# A nanobody against an M48 metallopeptidase

The target is an M48 family metallopeptidase from Bilophila wadsworthia, possibly a single domain of it.

Target sequence: MRRQKKFLASDEKIGQSVVTGRSQLIQLRVDSDDPETVHKQLFLWYKTQIQKHIAYRLAELCPRIPWLAAVPTWRVRTMRRRWGSCTGSGVITLNTHLIKAPPQCLDYVLLHEIAHLQEHNHSQRYYAVLERLLPNWKAVRRELEAWSPLVLN

Starting nanobody: QVQLVESGGGLVQAGGSLRLSCAASGNLDDALEMGWYRQTPGSQRELVATILVDDGRFAGNTNYVDSVKGRFTISGDNAKNTVYLQMSSLKPEDTAVYYCNLIELSDDESGNINYWGQGTQVTVSS

The predicted pose of the binder on its target:
């Protein structure tokens, strides 16, 4: 018989509920009171939330990128020093820790990795997309860099 | 470190079939993708087919260059850490050295690590 344990979330903004430790509760259904099991269930919840958010953002962003034919294949992995990566075949890997960063940082990382799908040093094309889709991208980049020591090891 | 050992190349007549194998050994915890590339003299290596690796296991997500779609199938065997390229309806233009590739996630900002096999020759006679 499964035991259910709840953590309440009072703010739905990604990443605040565990970092600040204030008024932020996440409501979780857990299998046991064991701390290791609670940790695993919390990780699975975070992974699910970031996957949903990535899917939503890609559906909105990708049609607005003129040279991109389709939503790229993507996945999430926990990474210690990187927010994202892209393979030569065009598969994008995104850090599960993005759930903890401000939401606009996800858009920046997505656009940055999508730029790697263009192999031809078309940095002006990339920056044109950034300026149109995320006009404050320089501030967002600085914000993401500030979050890196807090979230990444 | 990862080591890749290819096998299965050779001479085959047009319309024939061939199966390439690539066994991976070493620490595969950070593997992202395995695949096959091919190269003719004087040209860059061309992607042929890839298969996603997730948590040390081959996923069902595959990708193919257009020229081989419907003729080549990439697959993996988790028990042997081996990727296969089943090549059917072979054409003379498929003649190349075929290289196995594994991409490993690097925690270094310099990018992902690529591992390559030694290559195996596939020759398709008309």
């Amino acid at each position: 018989m499964r035991r259910q344990k709840k953590f309440l979330a009072s703010d739905e903004k990604i990443g605040q509920s565990v970092v600040t430790g204030r008024s932020q509760l996440i409501q979780l259904r857990v299998d046991s009171d064991d701390p290791e099991t609670v940790h695993k269930q919390l990780f699975l919840w975070y992974k699910t939330q970031i996957q949903k958010h990535i899917a939503y953002r890609l559906a909105e962003l990708c049609p607005r990128i003129p040279w991109l034919a389709a939503v790229p294949t993507w996945r999430v992995r926990t990474m210690r020093r990187r927010w994202g990566s892209c393979t030569g075949s065009g598969v994008i890997t995104l850090n599960t820790h993005l759930i903890k960063a401000p939401p606009q940082c996800l858009d920046y990382v997505l656009l940055h990795e999508i730029a790697h799908l263009q192999e031809h040093n078309h940095s002006q094309r990339y920056y044109a997309v950034l300026e149109r889709l995320l006009p404050n991208w320089k501030a967002v980049r600085r914000e993401l860099e500030a979050w890196s020591p807090l979230v990444l090891n | 470190q990862v080591q890749l050992v290819e096998s299965g190349g050779g001479l085959v007549q047009a319309g024939g079939s061939l199966r390439l194998s690539c066994a991976a050994s070493g620490n595969l915890d950070d593997a992202l993708e395995m695949g096959w590339y091919r190269q003719t003299p004087g040209s860059q290596r061309e992607l042929v087919a890839t298969i996603l690796v997730d948590d040390g296991r081959f996923a069902g997500n595959t990708n193919y260059v257009d020229s081989v779609k419907g003729r080549f199938t990439i697959s993996g065997d988790n028990a042997k850490n081996t990727v296969y390229l089943q090549m059917s309806s072979l054409k003379p233009e498929d003649t190349a050295v075929y290289y196995c590739n594994l991409i490993e996630l690097s925690d270094d900002e310099s990018g992902n690590i690529n591992y390559w096999g030694q290559g195996t020759q596939v020759t398709v006679s008309s």

The site spans target strands bearing Arg75, Arg77, Thr87 and Val91, and a loop running through Met79, Arg80, Arg81 and Arg82. Numbering is sequential along each chain, rather than by an antibody scheme.

All structures and binding effects here are computed, not measured. Each variant mutates the nanobody and is compared with the working design, the best so far.

## CDR3 and the arginine loop

What happens with tryptophan in place of Asp107 and phenylalanine in place of Asn112?

Prediction: Affinity decreases. Asp107 lies against target Arg80 and Arg81, and Asn112 hydrogen-bonds to Arg82. Aromatics may suit this charged loop poorly, but the variant cannot be placed reliably.

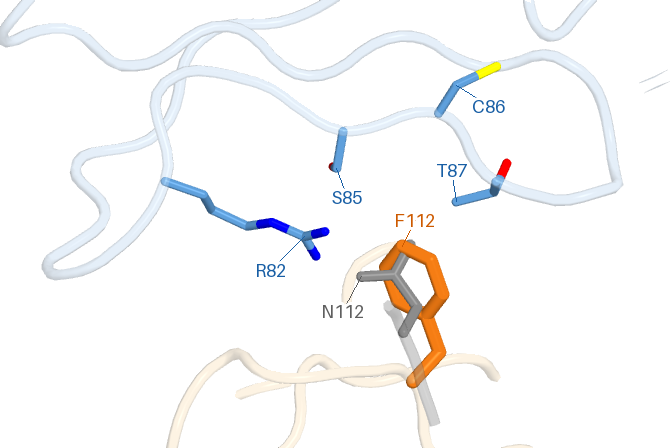
Phenylalanine in place of Asn112 near target Arg82 and Cys86, with old side chains gray, new ones orange and target residues blue. Each close-up shows one of several predicted models, with close polar atoms joined by dashes; some don't hold up in repeat predictions, and the text doesn't count them.

What about aspartate in place of Ser106 and tyrosine in place of Asp107?

Prediction: The pair is deleterious, and its pose uncertain. Ser106 only grazes target Arg82; a new acid there evidently does not make up for replacing Asp107.

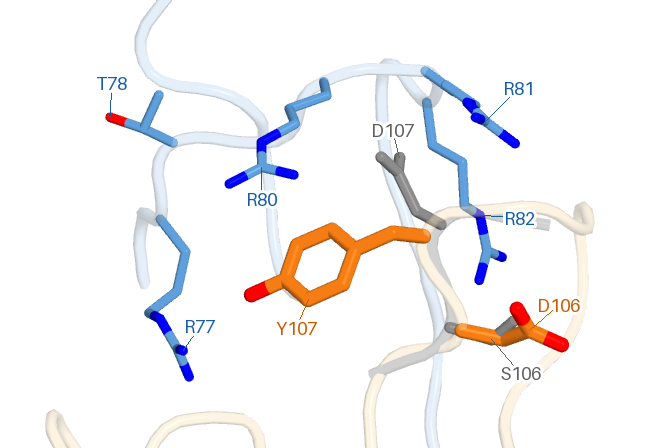
Aspartate 106 and tyrosine 107, overlaid on the earlier pose near target Arg80, Arg81 and Arg82.

How does tyrosine in place of Asn112 fare alone?

Prediction: Affinity falls, with no dependable pose. Asparagine's small amide probably meets target Arg82 in a way a bulky ring cannot.

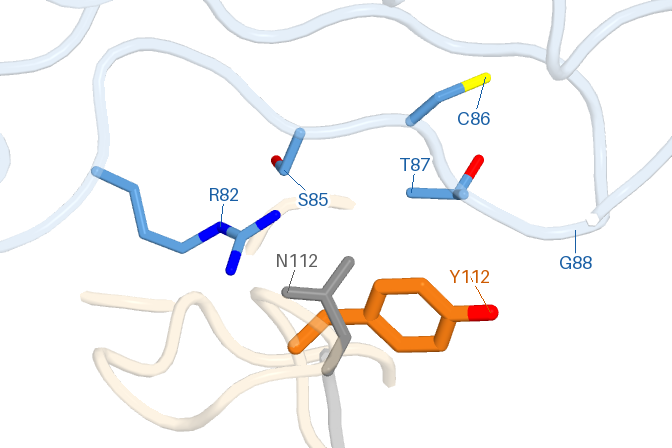
Tyrosine in place of Asn112 near target Arg82 and Cys86.

## CDR2 and the strands

What does tryptophan in place of Leu52 do?

Prediction: Affinity increases. Leucine touches target Val91; tryptophan also reaches Thr73 and Arg75, although framework Leu47 loses contact with target Ser89. The broad ring likely helps by covering more strand surface. This becomes the working design.

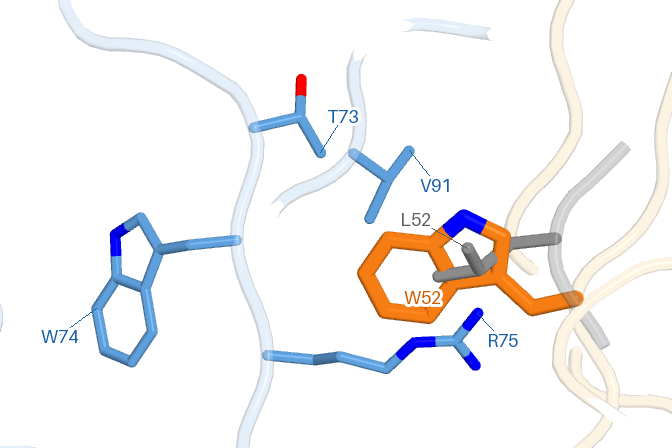
Tryptophan in place of Leu52 near target Thr73, Arg75 and Val91.

What follows from leucine in place of both Val53 and Ile103, with glutamate in place of Asp107?

Prediction: A much weaker binder is expected. Val53's backbone bonds to target Arg75 and Arg77, Ile103 rests on Thr87, and Asp107 now forms a salt bridge with Arg80. The mutations are conservative, and an unresolved pose leaves the cause unknown.

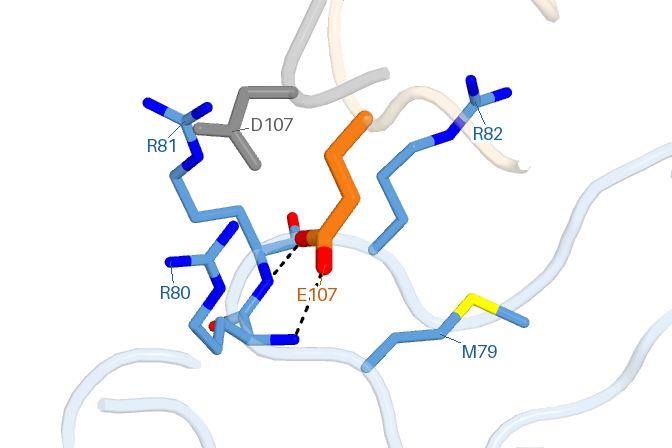
Glutamate in place of Asp107 near target Arg80 and Arg81.

And glutamate in place of Asp54, with methionine in place of Glu104?

Prediction: The pair is favorable, and both join the working design. Asp54 forms a salt bridge with target Arg77, while the longer glutamate bridges Arg75 too. Position 104 has no stable contact either way, so the added reach is the likelier, though unisolated, cause.

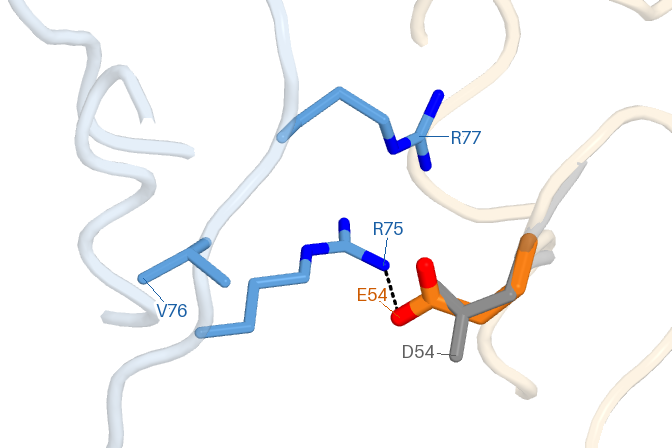
Glutamate in place of Asp54 near target Arg75 and Arg77.

## CDR1 and CDR2 around Arg75

What comes of methionine in place of Leu32 and glycine in place of Trp52?

Prediction: Affinity drops sharply, and the pose is unreliable. Leu32, in CDR1, lies against target Arg75 and Thr87, its backbone bonding to Arg75. Glycine removes the ring at 52 entirely, plausibly leaving a gap.

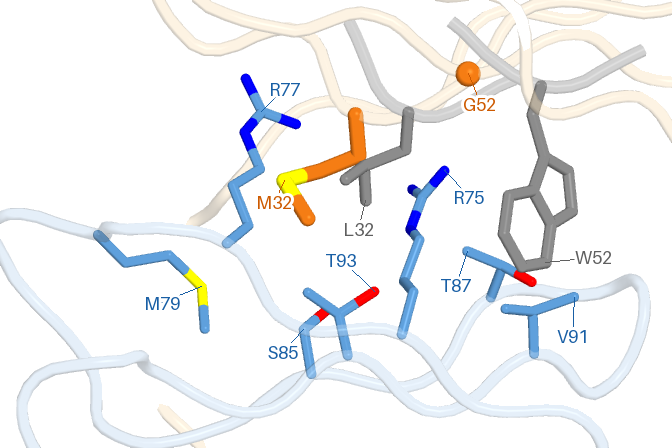
Methionine 32 and glycine 52 near target Arg75, Thr87 and Val91.

How about tyrosine in place of Leu32 and tryptophan in place of Asp107?

Prediction: This is strongly deleterious. Tyrosine may crowd target Arg75 and Thr87, and tryptophan cannot form a salt bridge with Arg80, but no trustworthy pose emerges.

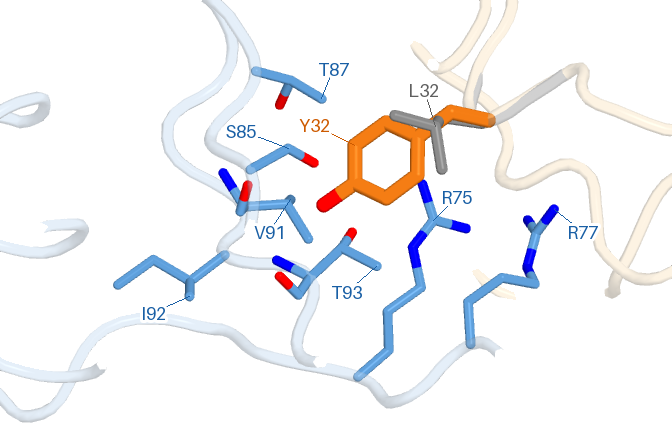
Tyrosine in place of Leu32, overlaid on the earlier pose near target Arg75 and Thr87.

What results from glutamate in place of Leu32 and leucine in place of Trp52?

Prediction: Affinity decreases. Glu32 gains salt bridges to target Arg75 and Arg77 and hydrogen bonds to Ser85 and Thr93, but gives up leucine's nonpolar contacts. Leu52 misses Thr73, and Glu54 loses its bridge to Arg77, perhaps because the acids compete.

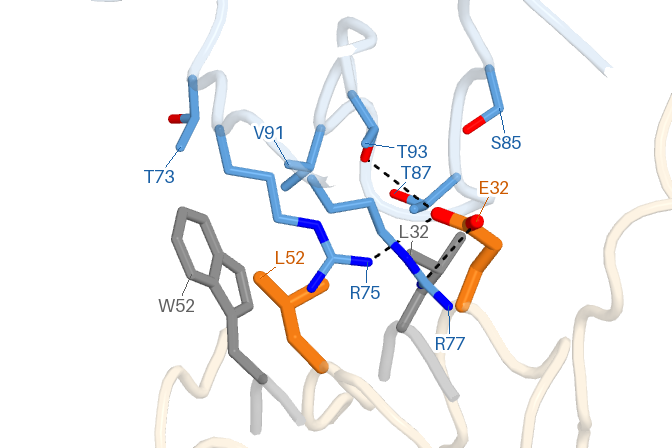
Glutamate 32 and leucine 52 near target Thr73, Arg75, Arg77 and Val91.

What is the effect of tyrosine in place of Glu54?

Prediction: A far weaker binder is expected, with no settled pose. A neutral ring cannot keep the salt bridges to target Arg75 and Arg77, suggesting that charge matters here.

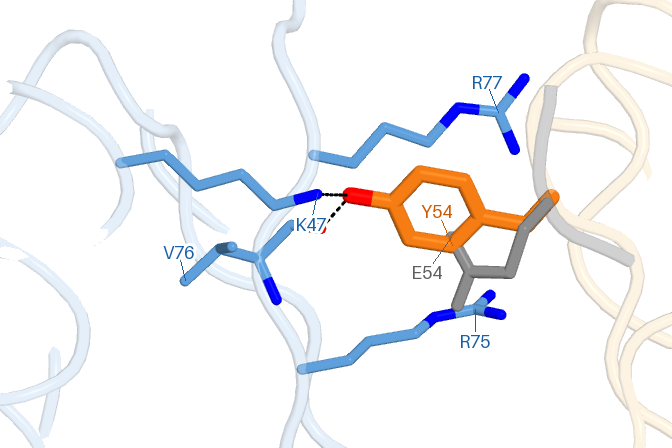
Tyrosine in place of Glu54 near target Arg75 and Arg77.

What does glutamate in place of Leu32 do by itself?

Prediction: It is highly unfavorable and leaves the pose in doubt. Despite the target arginines nearby, this position seems to need leucine's nonpolar fit against Arg75 and Thr87.

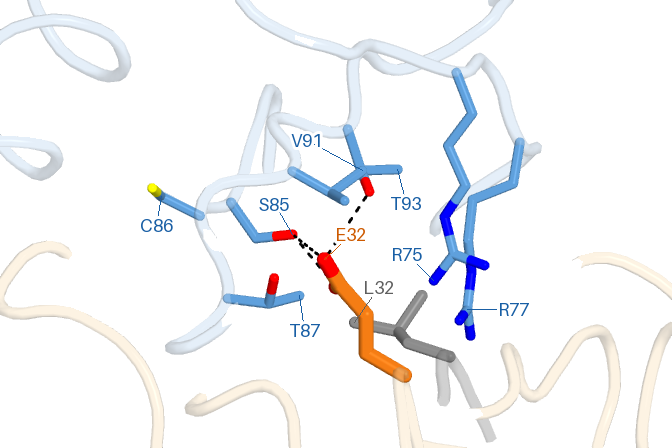
Glutamate in place of Leu32 near target Arg75, Arg77 and Thr87.

How do leucine in place of Trp52 and proline in place of Ile103 fare?

Prediction: The pair is about neutral, and the working design stays. Leu52 keeps target Arg75 and Val91 but loses Thr73, while proline only brushes Thr87. The contacts do not explain why these losses are tolerated.

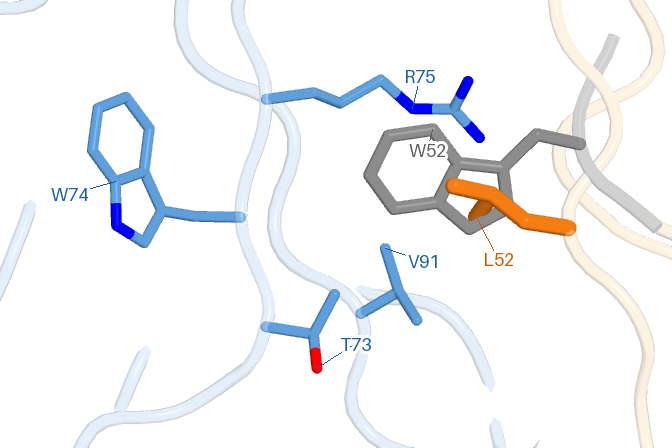
Leucine in place of Trp52 near target Thr73, Arg75 and Val91.

What about phenylalanine in place of Asp29, leucine in place of Trp52 and aspartate in place of Asn114?

Prediction: Affinity decreases greatly. Asp29 hardly meets target Arg77, whereas Phe29 bonds to it through the backbone. Leu52 retains only Val91, and position 114 has no lasting contact before or after. Leu52 appears in the neutral variant too, so it cannot simply take the blame.

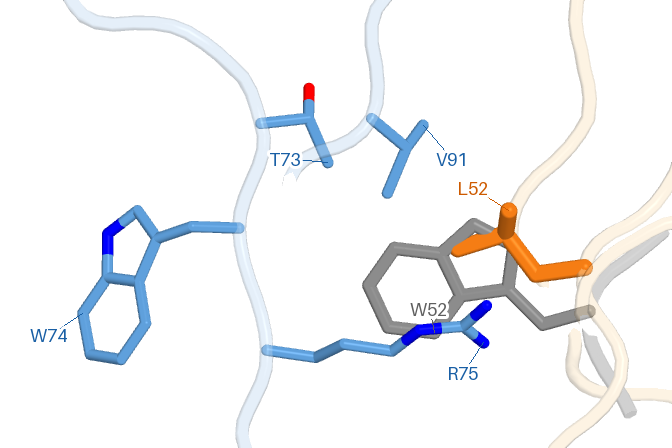
Leucine in place of Trp52 near target Thr73, Arg75 and Val91.

## CDR3 around Met79 and Arg82

What happens with phenylalanine in place of Leu105 and serine in place of Asp107?

Prediction: The pair is very unfavorable, and its placement uncertain. A rigid ring may fit target Met79 less well than leucine does, and serine lacks the charge to pair with Arg80.

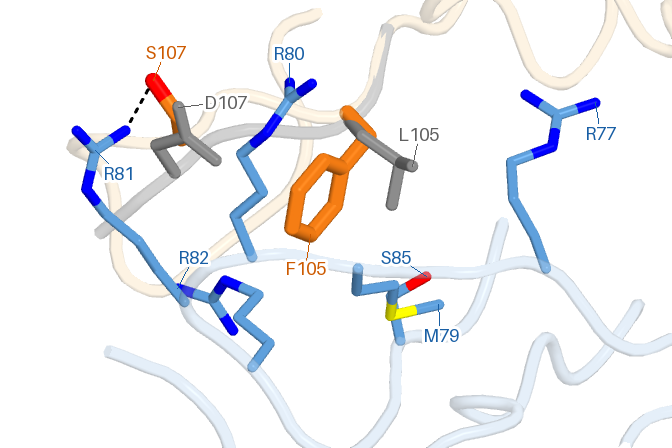
Phenylalanine 105 and serine 107 near target Met79, Arg80 and Arg81.

And glutamate in place of Asp55, with isoleucine in place of Gly111?

Prediction: Affinity declines. Position 55, in CDR2, loses its faint contact with target Arg77, and Glu54 loses its bridge there. Gly111's backbone bond to Arg82 dwindles to a passing touch, perhaps because branched isoleucine constrains the loop.

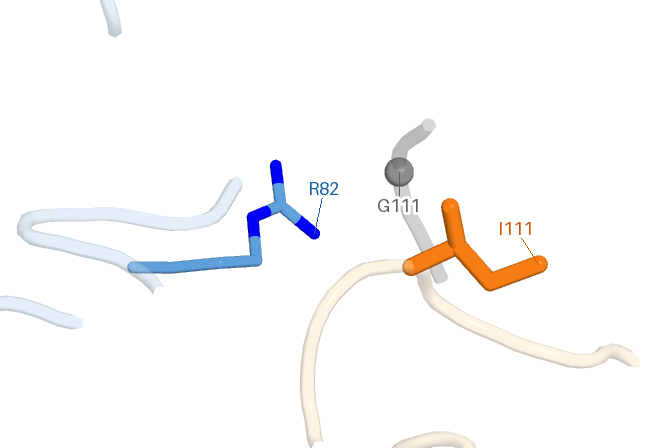
Isoleucine in place of Gly111 near target Arg82.

How does lysine in place of Asn112 fare?

Prediction: It is severely deleterious, with no reliable pose. Asn112 now hydrogen-bonds to target Arg82 and the Cys86 backbone. Lysine is longer and may also be repelled by the arginine.

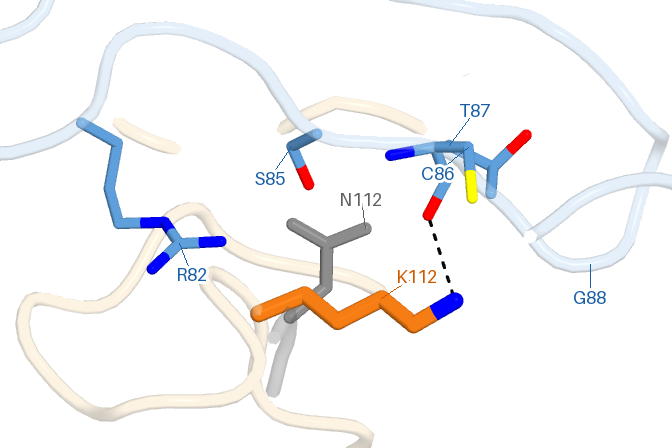
Lysine in place of Asn112 near target Arg82 and Cys86.

What follows from aspartate in place of Ile103, glutamine in place of Glu109 and asparagine in place of Gly111?

Prediction: A much stronger binder is expected, and all three enter the working design. Asp103 keeps target Thr87 and adds a hydrogen bond to the Gly88 backbone. Where Glu109 had no stable contact, glutamine lies against Arg82 and bonds to the backbones of Arg81 and Trp83, plausibly because its amide can donate hydrogen bonds. Asn111 preserves the backbone bond to Arg82. Nearby, nanobody Leu105 reaches target Arg82 and Ser110 bonds to target His112. No single mutation can be credited.

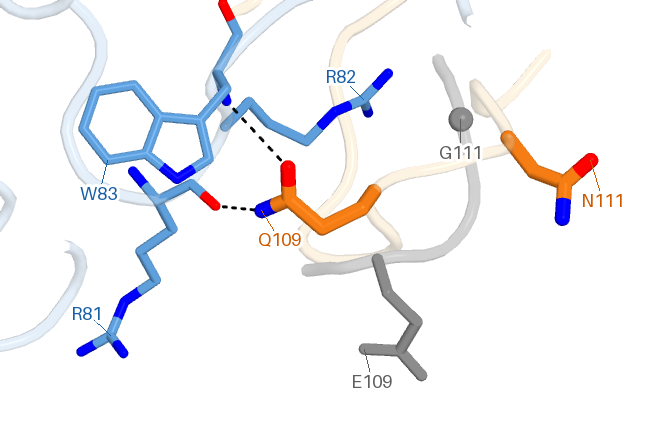
Glutamine 109 and asparagine 111 near target Arg81, Arg82 and Trp83.

What does tyrosine in place of Leu105 do?

Prediction: Affinity decreases. Tyrosine keeps target Met79 but loses Arg82. Nanobody Asp108 and Gln109 also lose their hold on Arg82, and Gln109 its bond to Arg81. Although Asp107 regains its bridge to Arg80, the ring appears to unsettle the loop.

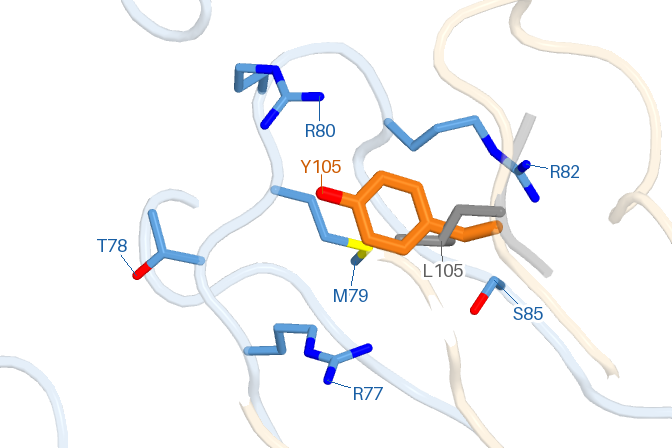
Tyrosine in place of Leu105 near target Met79 and Arg82.

## What this target wants from a binder

The best design carries Trp52, Glu54, Asp103, Met104, Gln109 and Asn111. Its modelled interface is confident, and its predicted affinity is far above that of the starting nanobody.

Final sequence: QVQLVESGGGLVQAGGSLRLSCAASGNLDDALEMGWYRQTPGSQRELVATIWVEDGRFAGNTNYVDSVKGRFTISGDNAKNTVYLQMSSLKPEDTAVYYCNLDMLSDDQSNNINYWGQGTQVTVSS

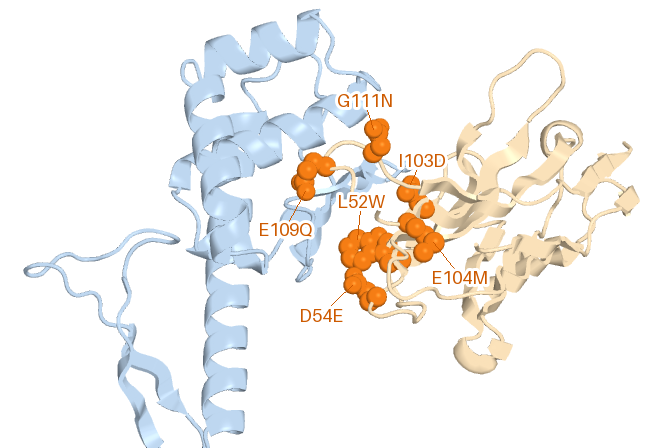
The final complex, with the target pale blue, the nanobody pale orange and mutated side chains as orange spheres.

Along the target's strands, the predictions favor leucine at nanobody position 32 against Thr87, a hydrophobic side chain at 52 over Val91, and glutamate at 54 bridging Arg75 and Arg77. Tryptophan is the best-supported choice at 52, although leucine is tolerated in one combination.

Around the target's loop, they favor leucine at 105 against Met79 and Arg82, asparagine at 112, and the polar set of Asp103, Gln109 and Asn111, with many hydrogen bonds involving backbone atoms. Asp107 seems worth keeping, though it is never mutated alone.

They disfavor glutamate at 32, tyrosine at 54, 105 or 112, and lysine at 112. Even on this arginine-rich surface, an added acid appears to help only where it fits.